# Nanobody design review: allophanate hydrolase C-terminal domain

The target is a bacterial allophanate hydrolase C-terminal domain-containing protein.

Target sequence: MPLIFLNGSAMRGGPLNHLLHGAPFAGEAKTAPRYRFFSVGDRFPGLDPAADGGNSISGELFDVPMDVLREHLLPAEPPELELGAIELDDGRSVLSMVLRKPPTSYPELIDITRVGSWQKYREGAE

Starting nanobody, numbered sequentially along the chain: QVQLVESGGGLVQAEGSLRLSCLVSGDIIIFGEVGWYRQAPGKQREFVARIVNERNIKYADSVRGRFTISKDNSKKTLYLQMGSLQPEDTAVYYCRLDAVSDYWGQGTQVTVSS

Modelled complex:
């Protein structure tokens, strides 16, 4: 089963968590300190590899069967995101949704790399 | 599964004040945009106010300066403090959560008498 890093709506308590169909929670995690993090239209976050000025972005790991990923999680993801591979702060490579490159259109991106957490951003952190 | 329960409605004199509350089940309140809508008899439901966080609040022009929206994520509660109430504020007030899906409460009646 692939390990997936979730940093937005599919985390525990989030509105899309049910799309994981009970896939096992594998713990809290952070990316390596080389990622930018954006609010996309103030609706969902987007993760992006940084050339410089990146941060460690907080999220959660789940053991998601490929069938659940293909049939339930990925179809619900917005078109601004795509499936990719990222590095965690412990050196592991895992699946995650990342900003599709290049972002071709609306909605507006707000750089929240400094906050490094979708939950903290939604709570008002700068 | 997601439940929104409004309270605090009632009868109040013109120029009076009222505080509405909306209890949201679970942590979903952190992830969504929460707000208030109202519907007077024979009228369309209309936007009143919405909040994401303290830096992202919007009000309808008709209530700006009189109403204050806030939320407490730890208590999972959205608030609407209504001041300087007028008879035209009479309506059923609905709590709304917009978080990928759209969720509505059952509403609470506010009646402002002259």
């Amino acid at each position: 089963m692939p390990l997936i890093f979730l940093n937005g709506s599919a985390m525990r308590g989030g509105p899309l968590n049910h799309l994981l169909h009970g896939a096992p929670f594998a713990g809290e995690a952070k990316t390596a300190p080389r990622y930018r993090f954006f609010s996309v239209g103030d609706r969902f976050p987007g993760l992006d590899p940084a050339a410089d000025g990146g941060n460690s972005i907080s999220g959660e790991l789940f053991d998601v069967p490929m069938d659940v990923l293909r049939e339930h999680l990925l179809p619900a993801e917005p078109p601004e995101l795509e499936l990719g591979a990222i590095e965690l702060d412990d050196g592991r490579s895992v699946l995650s949704m990342v900003l599709r490159k290049p972002p071709t259109s609306y909605p507006e991106l707000i750089d929240i790399t400094r906050v490094g957490s979708w939950q903290k951003y939604r709570e008002g952190a700068e | 599964q997601v439940q929104l329960v409004e309270s605090g409605g009632g009868l109040v004199q013109a120029e009076g004040s009222l505080r509405l509350s909306c209890l949201v089940s679970g942590d979903i309140i952190i992830f969504g945009e929460v707000g208030w809508y109202r519907q007077a008899p024979g009228k369309q439901r209309e936007f009143v106010a919405r909040i994401v966080n303290e830096r992202n609040i919007k009000y309808a022009d008709s209530v700006r300066g009189r109403f204050t929206i806030s939320k407490d994520n730890s208590k999972k509660t959205l608030y609407l403090q209504m001041g300087s109430l007028q008879p035209e504020d009479t309506a059923v007030y609905y709590c709304r959560l917009d978080a990928v899906s759209d969720y509505w409460g059952q509403g609470t009646q506010v009646t402002v008498s002259s």

All structures here are computed, and the effects on binding are estimates that no experiment has tested.

## The CDR1 and CDR3 loops

Step 1 changes the binder's D to E at position 27 in CDR1 and V to H at position 100 in CDR3. The starting design has no reliable pose, so neither old residue has known contacts. In terms of predicted binding, the pair is an improvement and becomes the incumbent. E27 rests against target G13, while H100 hydrogen-bonds to target S9 and packs against S9, P15 and L16. Either change could be what settles the pose.

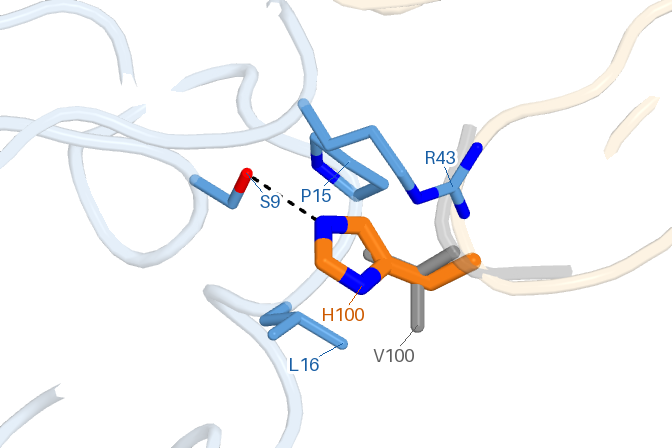
V to H at position 100 near target S9, P15, L16 and R43, with the old side chain gray, the new one orange and target residues blue. In every panel, a dashed line is a polar contact in that particular model; the description keeps to bonds found in a majority of the models.

Step 2 changes F to W at position 31 in CDR1, where F lies against target M11, G13, G14, P15 and W118 and its backbone hydrogen-bonds to R122. When this is modeled, the complex is greatly destabilized, and the change is dropped. No dependable pose remains, perhaps because the larger ring lacks room in this arrangement.

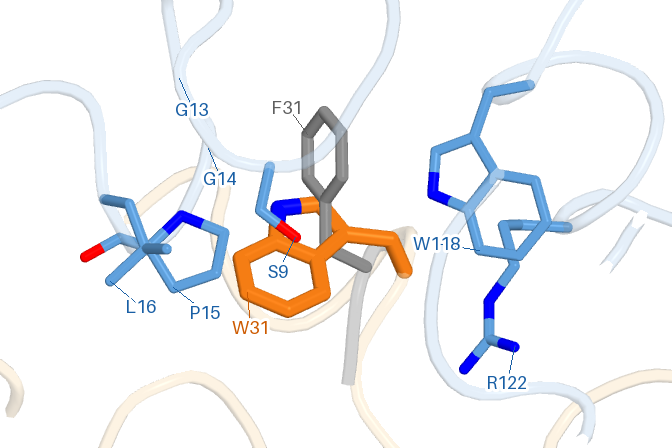
F to W at position 31, laid onto the earlier pose beside target G13, G14, P15, W118 and R122.

## CDR2 and the loops around it

Step 3 changes E to A at position 33 in CDR1, along with V to F at position 52 and N to R at position 56 in CDR2. E33 has no steady contact, V52 grazes target R122, and N56 grazes target D42. The verdict is improved predicted binding, and all three carry forward. F52 packs against target D42, W118, Y121 and R122. R56 forms salt bridges with target D42 and E108 and leans on I110, while A33 only brushes D42. An aromatic ring among aromatics and a positive charge beside acids both plausibly help, though neither is isolated here.

The pose also shifts. Binder R50 and N53 gain hydrogen bonds to the backbone of target G41 and Y121, respectively, and binder D98 meets target R43. Binder E27, F31 and A99 lose their respective contacts with target G13, W118 and P15.

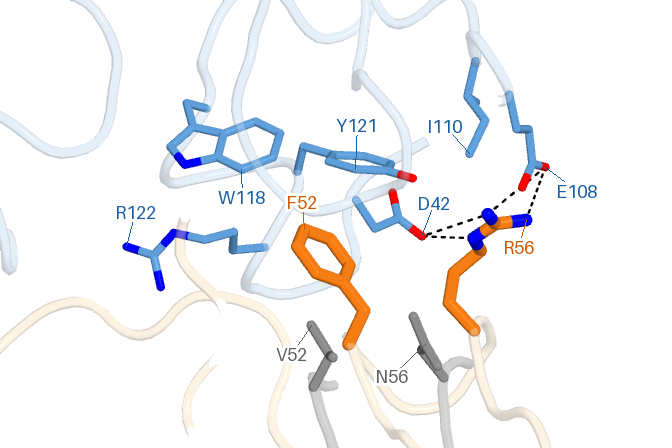
V to F at position 52 and N to R at position 56, with target D42, E108, I110, W118, Y121 and R122.

Step 4 changes I to Y at position 30, R to P at position 50 and H to F at position 100. I30 touches target Q119, and R50 bonds to the backbone of target G41. H100 packs against target L16, F44 and P78 and bonds to the A76 backbone. With these changes, the complex is expected to form far less readily, so the incumbent stands. The model finds no convincing pose. Proline cannot supply the arginine's hydrogen bond and may distort the backbone, but either new ring could also be responsible.

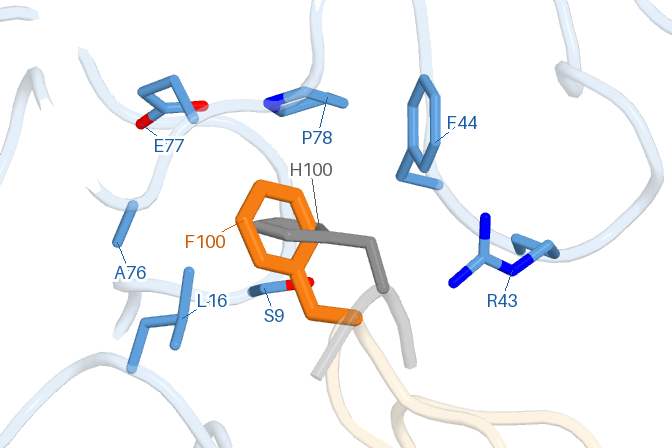
H to F at position 100, with target S9, L16, F44, A76 and P78.

Step 5 returns to F to W at position 31, where F now only skims target R122. In terms of predicted binding, this is a gain, and W31 joins the incumbent. It packs against target S9, M11, G13, G14, P15, W118 and R122 and hydrogen-bonds to the G13 backbone. Binder K58 also gains a salt bridge to target E108. The contrast with step 2 suggests that the shifted pose has opened a space that tryptophan fills better than phenylalanine. A substitution can deserve a second look once the pose moves.

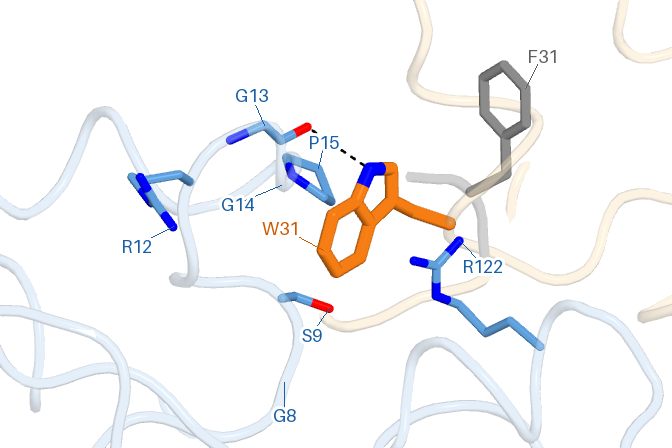
F to W at position 31, with target S9, G13, G14, P15 and R122.

Step 6 changes I to P at position 30 and R to M at position 55. The I30 backbone bonds to target R122, while R55 bonds to the backbone of target G124 and packs against E126 in a salt bridge. The modeled complex is strongly destabilized, and both changes are discarded. P30 keeps the backbone bond, but M55 scarcely reaches E126. Binder I28 gains target G14, while binder W31 loses target S9 and binder N53 loses its bond to target R122. The missing charge at 55 is a likely cause, although proline may also disturb CDR1.

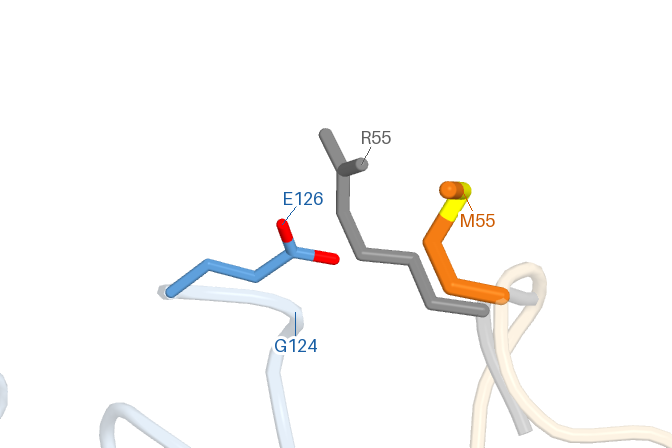
R to M at position 55, with target G124 and E126.

Step 7 changes F to R at position 52, whose ring sits against target D42, W118, Y121 and R122. The computed verdict is sharply reduced binding, and F52 stays. The variant has no reliable pose. Although target D42 offers an opposite charge, arginine probably replaces the ring's packing poorly and may be repelled by target R122.

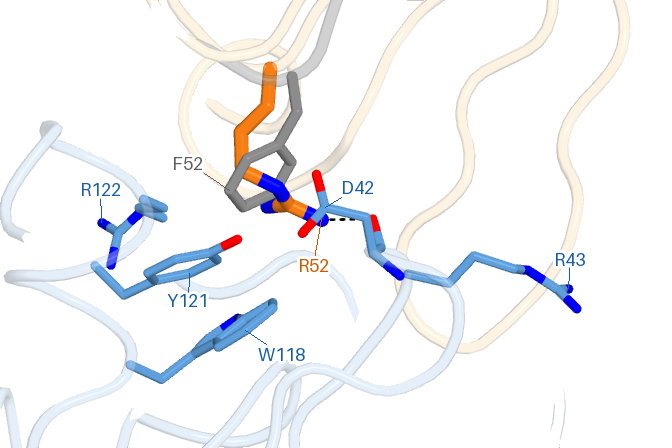
F to R at position 52, with target D42, W118, Y121 and R122.

## CDR1 beside target P15

Step 8 changes W to E at position 31, where W spans the target loop from S9 to P15, bonds to G13, and reaches W118 and R122. If the binder takes this change, the complex is predicted to form less readily, so W31 is retained. E31 makes a salt bridge with target R122 but packs only against that residue and P15, and binder R56 stops packing on target D42. One charge pair apparently cannot repay the loss of so broad a contact.

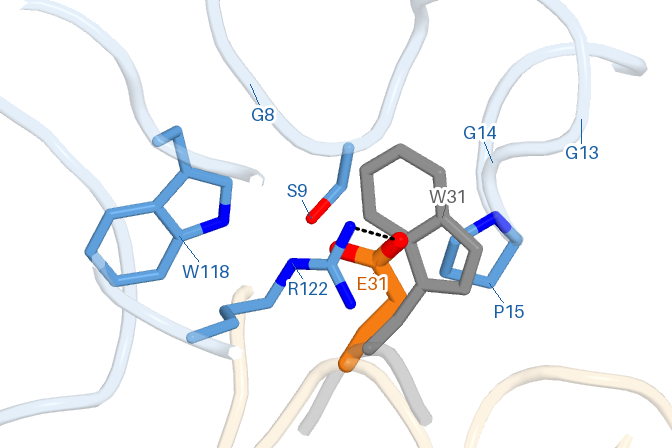
W to E at position 31, with target S9, G13, G14, P15, W118 and R122.

Step 9 changes I to L at position 28 in CDR1, where I touches target P15. In terms of predicted binding, this is neither a clear gain nor a loss, and the incumbent keeps I28. L28 makes the same contact, suggesting that this spot accepts either shape of a similarly sized hydrophobic side chain.

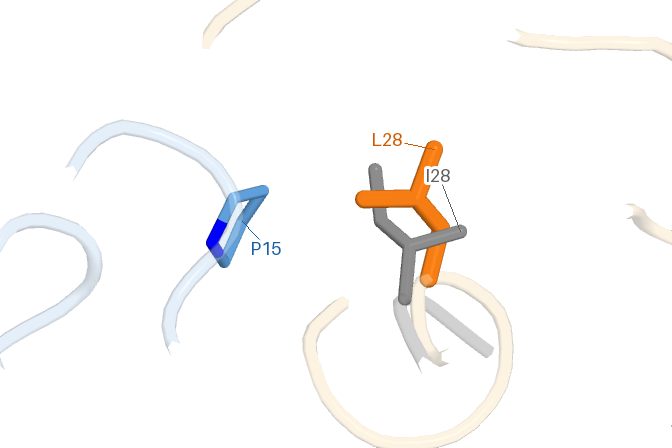
I to L at position 28, with target P15.

## CDR2 from target G41 to E126

Step 10 changes R to E at position 50, F to A at position 52 and R to L at position 55. R50 bonds to target G41, F52 lies against target D42, W118, Y121 and R122, and R55 holds target G124 and E126. In the model, the complex is severely destabilized, and the set is rejected. No credible pose survives. Removing a ring and two positive charges together leaves their separate costs unknown.

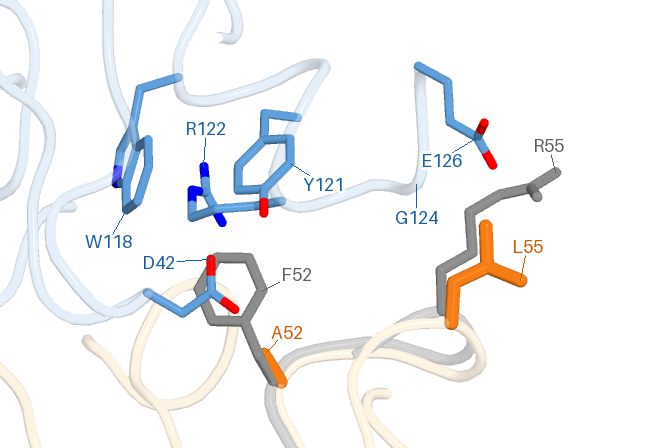
F to A at position 52 and R to L at position 55, laid onto the earlier pose with target D42, W118, Y121, R122, G124 and E126.

Step 11 makes R to E at position 50 alone, at the residue that bonds to the backbone of target G41. The verdict is much weaker predicted binding, and R50 remains. E50 finds no steady partner, and binder N53 loses its bond to target R122. Glutamate cannot donate a hydrogen bond to a backbone carbonyl, and nearby target D42 may repel it. This change could by itself account for much of step 10.

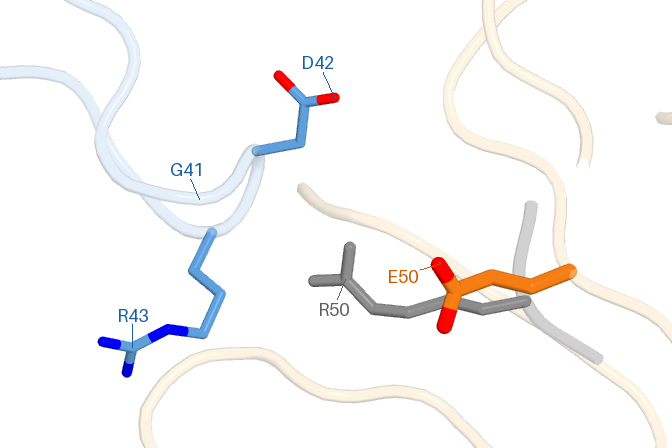
R to E at position 50, with target G41, D42 and R43.

Step 12 changes N to G at position 53, where N hydrogen-bonds to the backbone of target Y121 and R122. The complex is expected to form much less readily, and the incumbent is unchanged. G53 makes only a glancing contact with R122, and its neighbors rearrange. Binder E54 gains a backbone bond to target R122 and touches E123, binder R56 trades packing on target D42 for Y121, and binder R55 loses target E126. The asparagine probably both anchors CDR2 and positions the arginines that follow it.

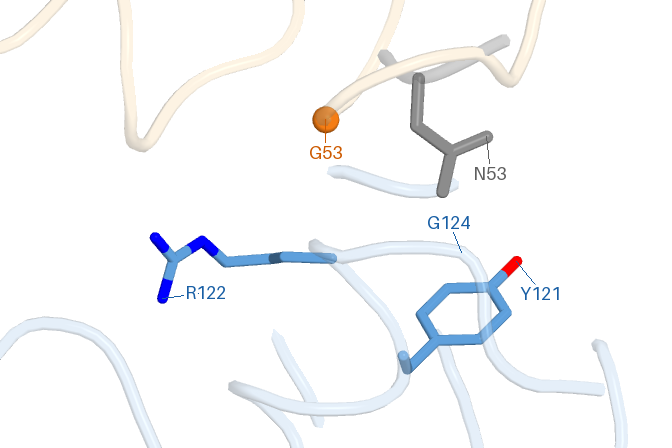
N to G at position 53, with target Y121, R122 and G124.

Step 13 changes F to D at position 52, again at the ring that meets target D42, W118, Y121 and R122. For predicted binding, this is a large step backward and is not kept. The pose becomes uncertain. A short acid probably leaves the aromatic surface uncovered while crowding like charges together at target D42. With step 7, this suggests that neither charge substitutes for the ring.

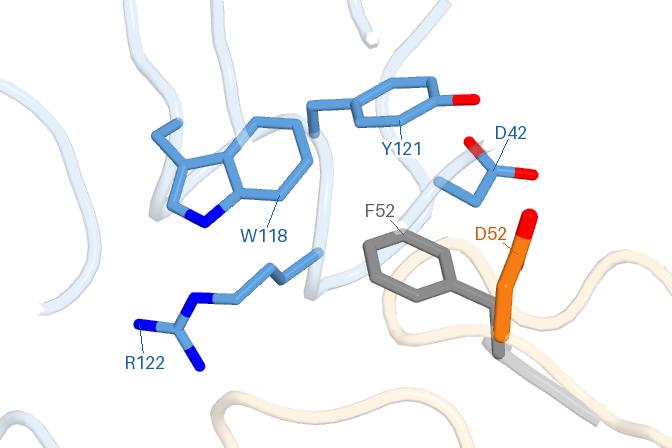
F to D at position 52, laid onto the earlier pose with target D42, W118, Y121 and R122.

## CDR3 beside target L16, and the CDR2 contacts

Step 14 changes H to V at position 100, restoring the starting residue. H100 currently bonds to target S9 and packs against L16, F44 and P78. When the reversal is modeled, the complex is stabilized, and V100 enters the incumbent. It packs against target L16 and F44 without the S9 bond, and binder N53 loses its bond to target R122. The contacts alone do not explain the gain. A compact nonpolar side chain may suit this hydrophobic patch better now that the pose has moved since step 1.

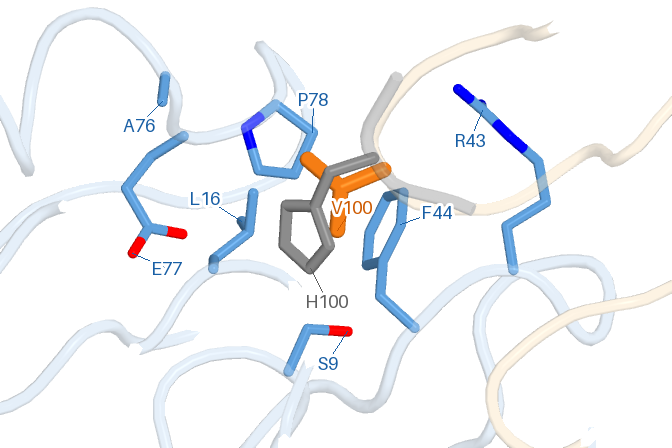
H to V at position 100, with target S9, L16, F44 and P78.

Step 15 repeats F to R at position 52 on the new incumbent, where F still contacts target D42, W118, Y121 and R122. The predicted verdict is greatly reduced binding, so F52 stays. Once more there is no trustworthy pose, suggesting that the preference for the ring holds with either H or V at binder position 100.

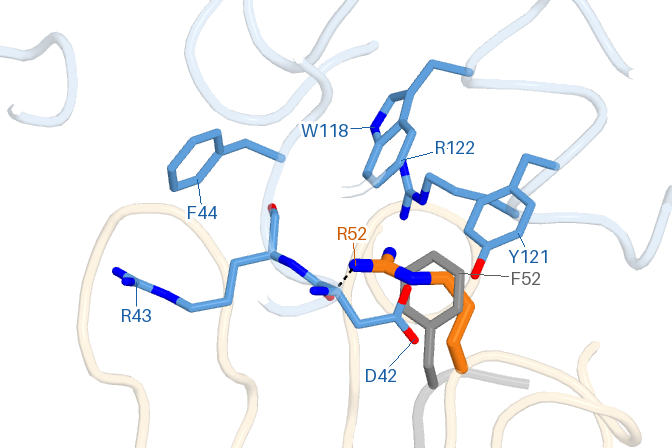
F to R at position 52, with target D42, F44, W118, Y121 and R122.

Step 16 changes R to K at position 50, R to K at position 55 and V to A at position 100. R50 bonds to target G41, R55 engages target G124 and E126, and V100 touches target L16 and F44. The complex is predicted to form far less readily, and none of the three is adopted. K55 preserves the hydrogen bond and salt bridge, and A100 keeps both contacts while adding a backbone bond to target R43. K50, however, has no steady contact. That makes position 50 the leading suspect, perhaps needing arginine's reach as well as its charge, though the other changes may contribute.

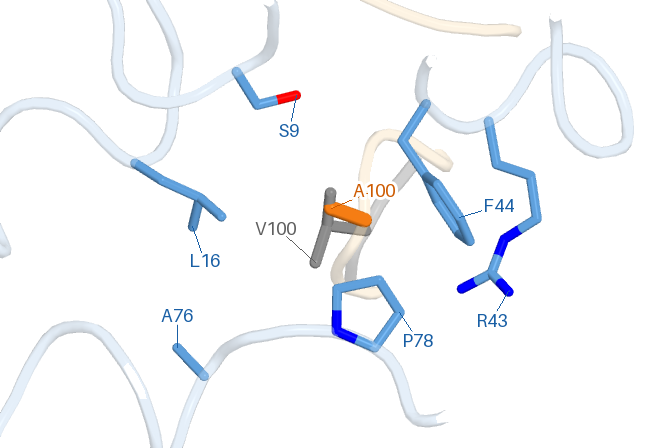
V to A at position 100, with target L16, R43, F44 and P78.

Step 17 changes A to M at position 99 in CDR3, where A contacts target R43 through a backbone hydrogen bond. In terms of predicted binding, this improves on the incumbent and is kept. M99 packs against target P15 and L16, although binder W31 loses its bond to target G13 and binder D98 loses a salt bridge to target R43. The longer nonpolar side chain seems to gain more from covering that surface than the polar contacts were worth.

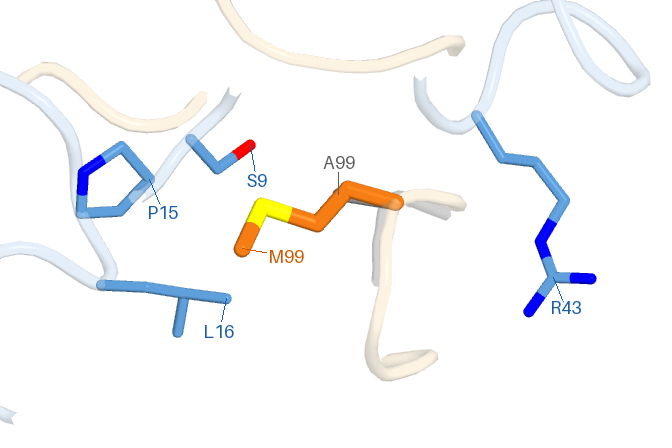
A to M at position 99, with target S9, P15, L16 and R43.

## What the target wants

The best design overall comes from step 17. It has a confidently modeled interface and is predicted to bind far better than the start, from which it differs by E27, W31, A33, F52, R56 and M99.

Final sequence: QVQLVESGGGLVQAEGSLRLSCLVSGEIIIWGAVGWYRQAPGKQREFVARIFNERRIKYADSVRGRFTISKDNSKKTLYLQMGSLQPEDTAVYYCRLDMVSDYWGQGTQVTVSS

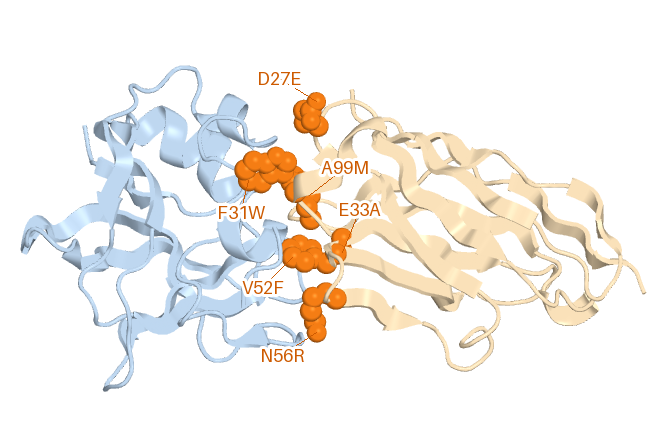
The whole final complex, with the target pale blue, the binder pale orange and the side chains that differ from the start as orange spheres.

The predictions favor two aromatic anchors on the binder: F52 against target D42, W118, Y121 and R122, and, in this pose, W31 between the target's G13 to P15 loop and W118 and R122. They also favor nonpolar cover for target P15, L16 and F44, supplied by binder M99, a compact V100, and I or L at position 28.

Around these, the models favor hydrogen-bond donors and positive charges in CDR2. Binder R50 and N53 hold the target backbone at G41 and at Y121 and R122, respectively. Binder R55 pairs with target E126, R56 with target D42 and E108, and K58 with target E108. The individual contributions of these last three are untested.

The predictions argue against charged replacements at binder position 52, glutamate at 31 or 50, and glycine at 53. Lysine or proline at 50, proline or tyrosine at 30, and uncharged residues at 55 also call for caution, though each appears only in combination with other changes.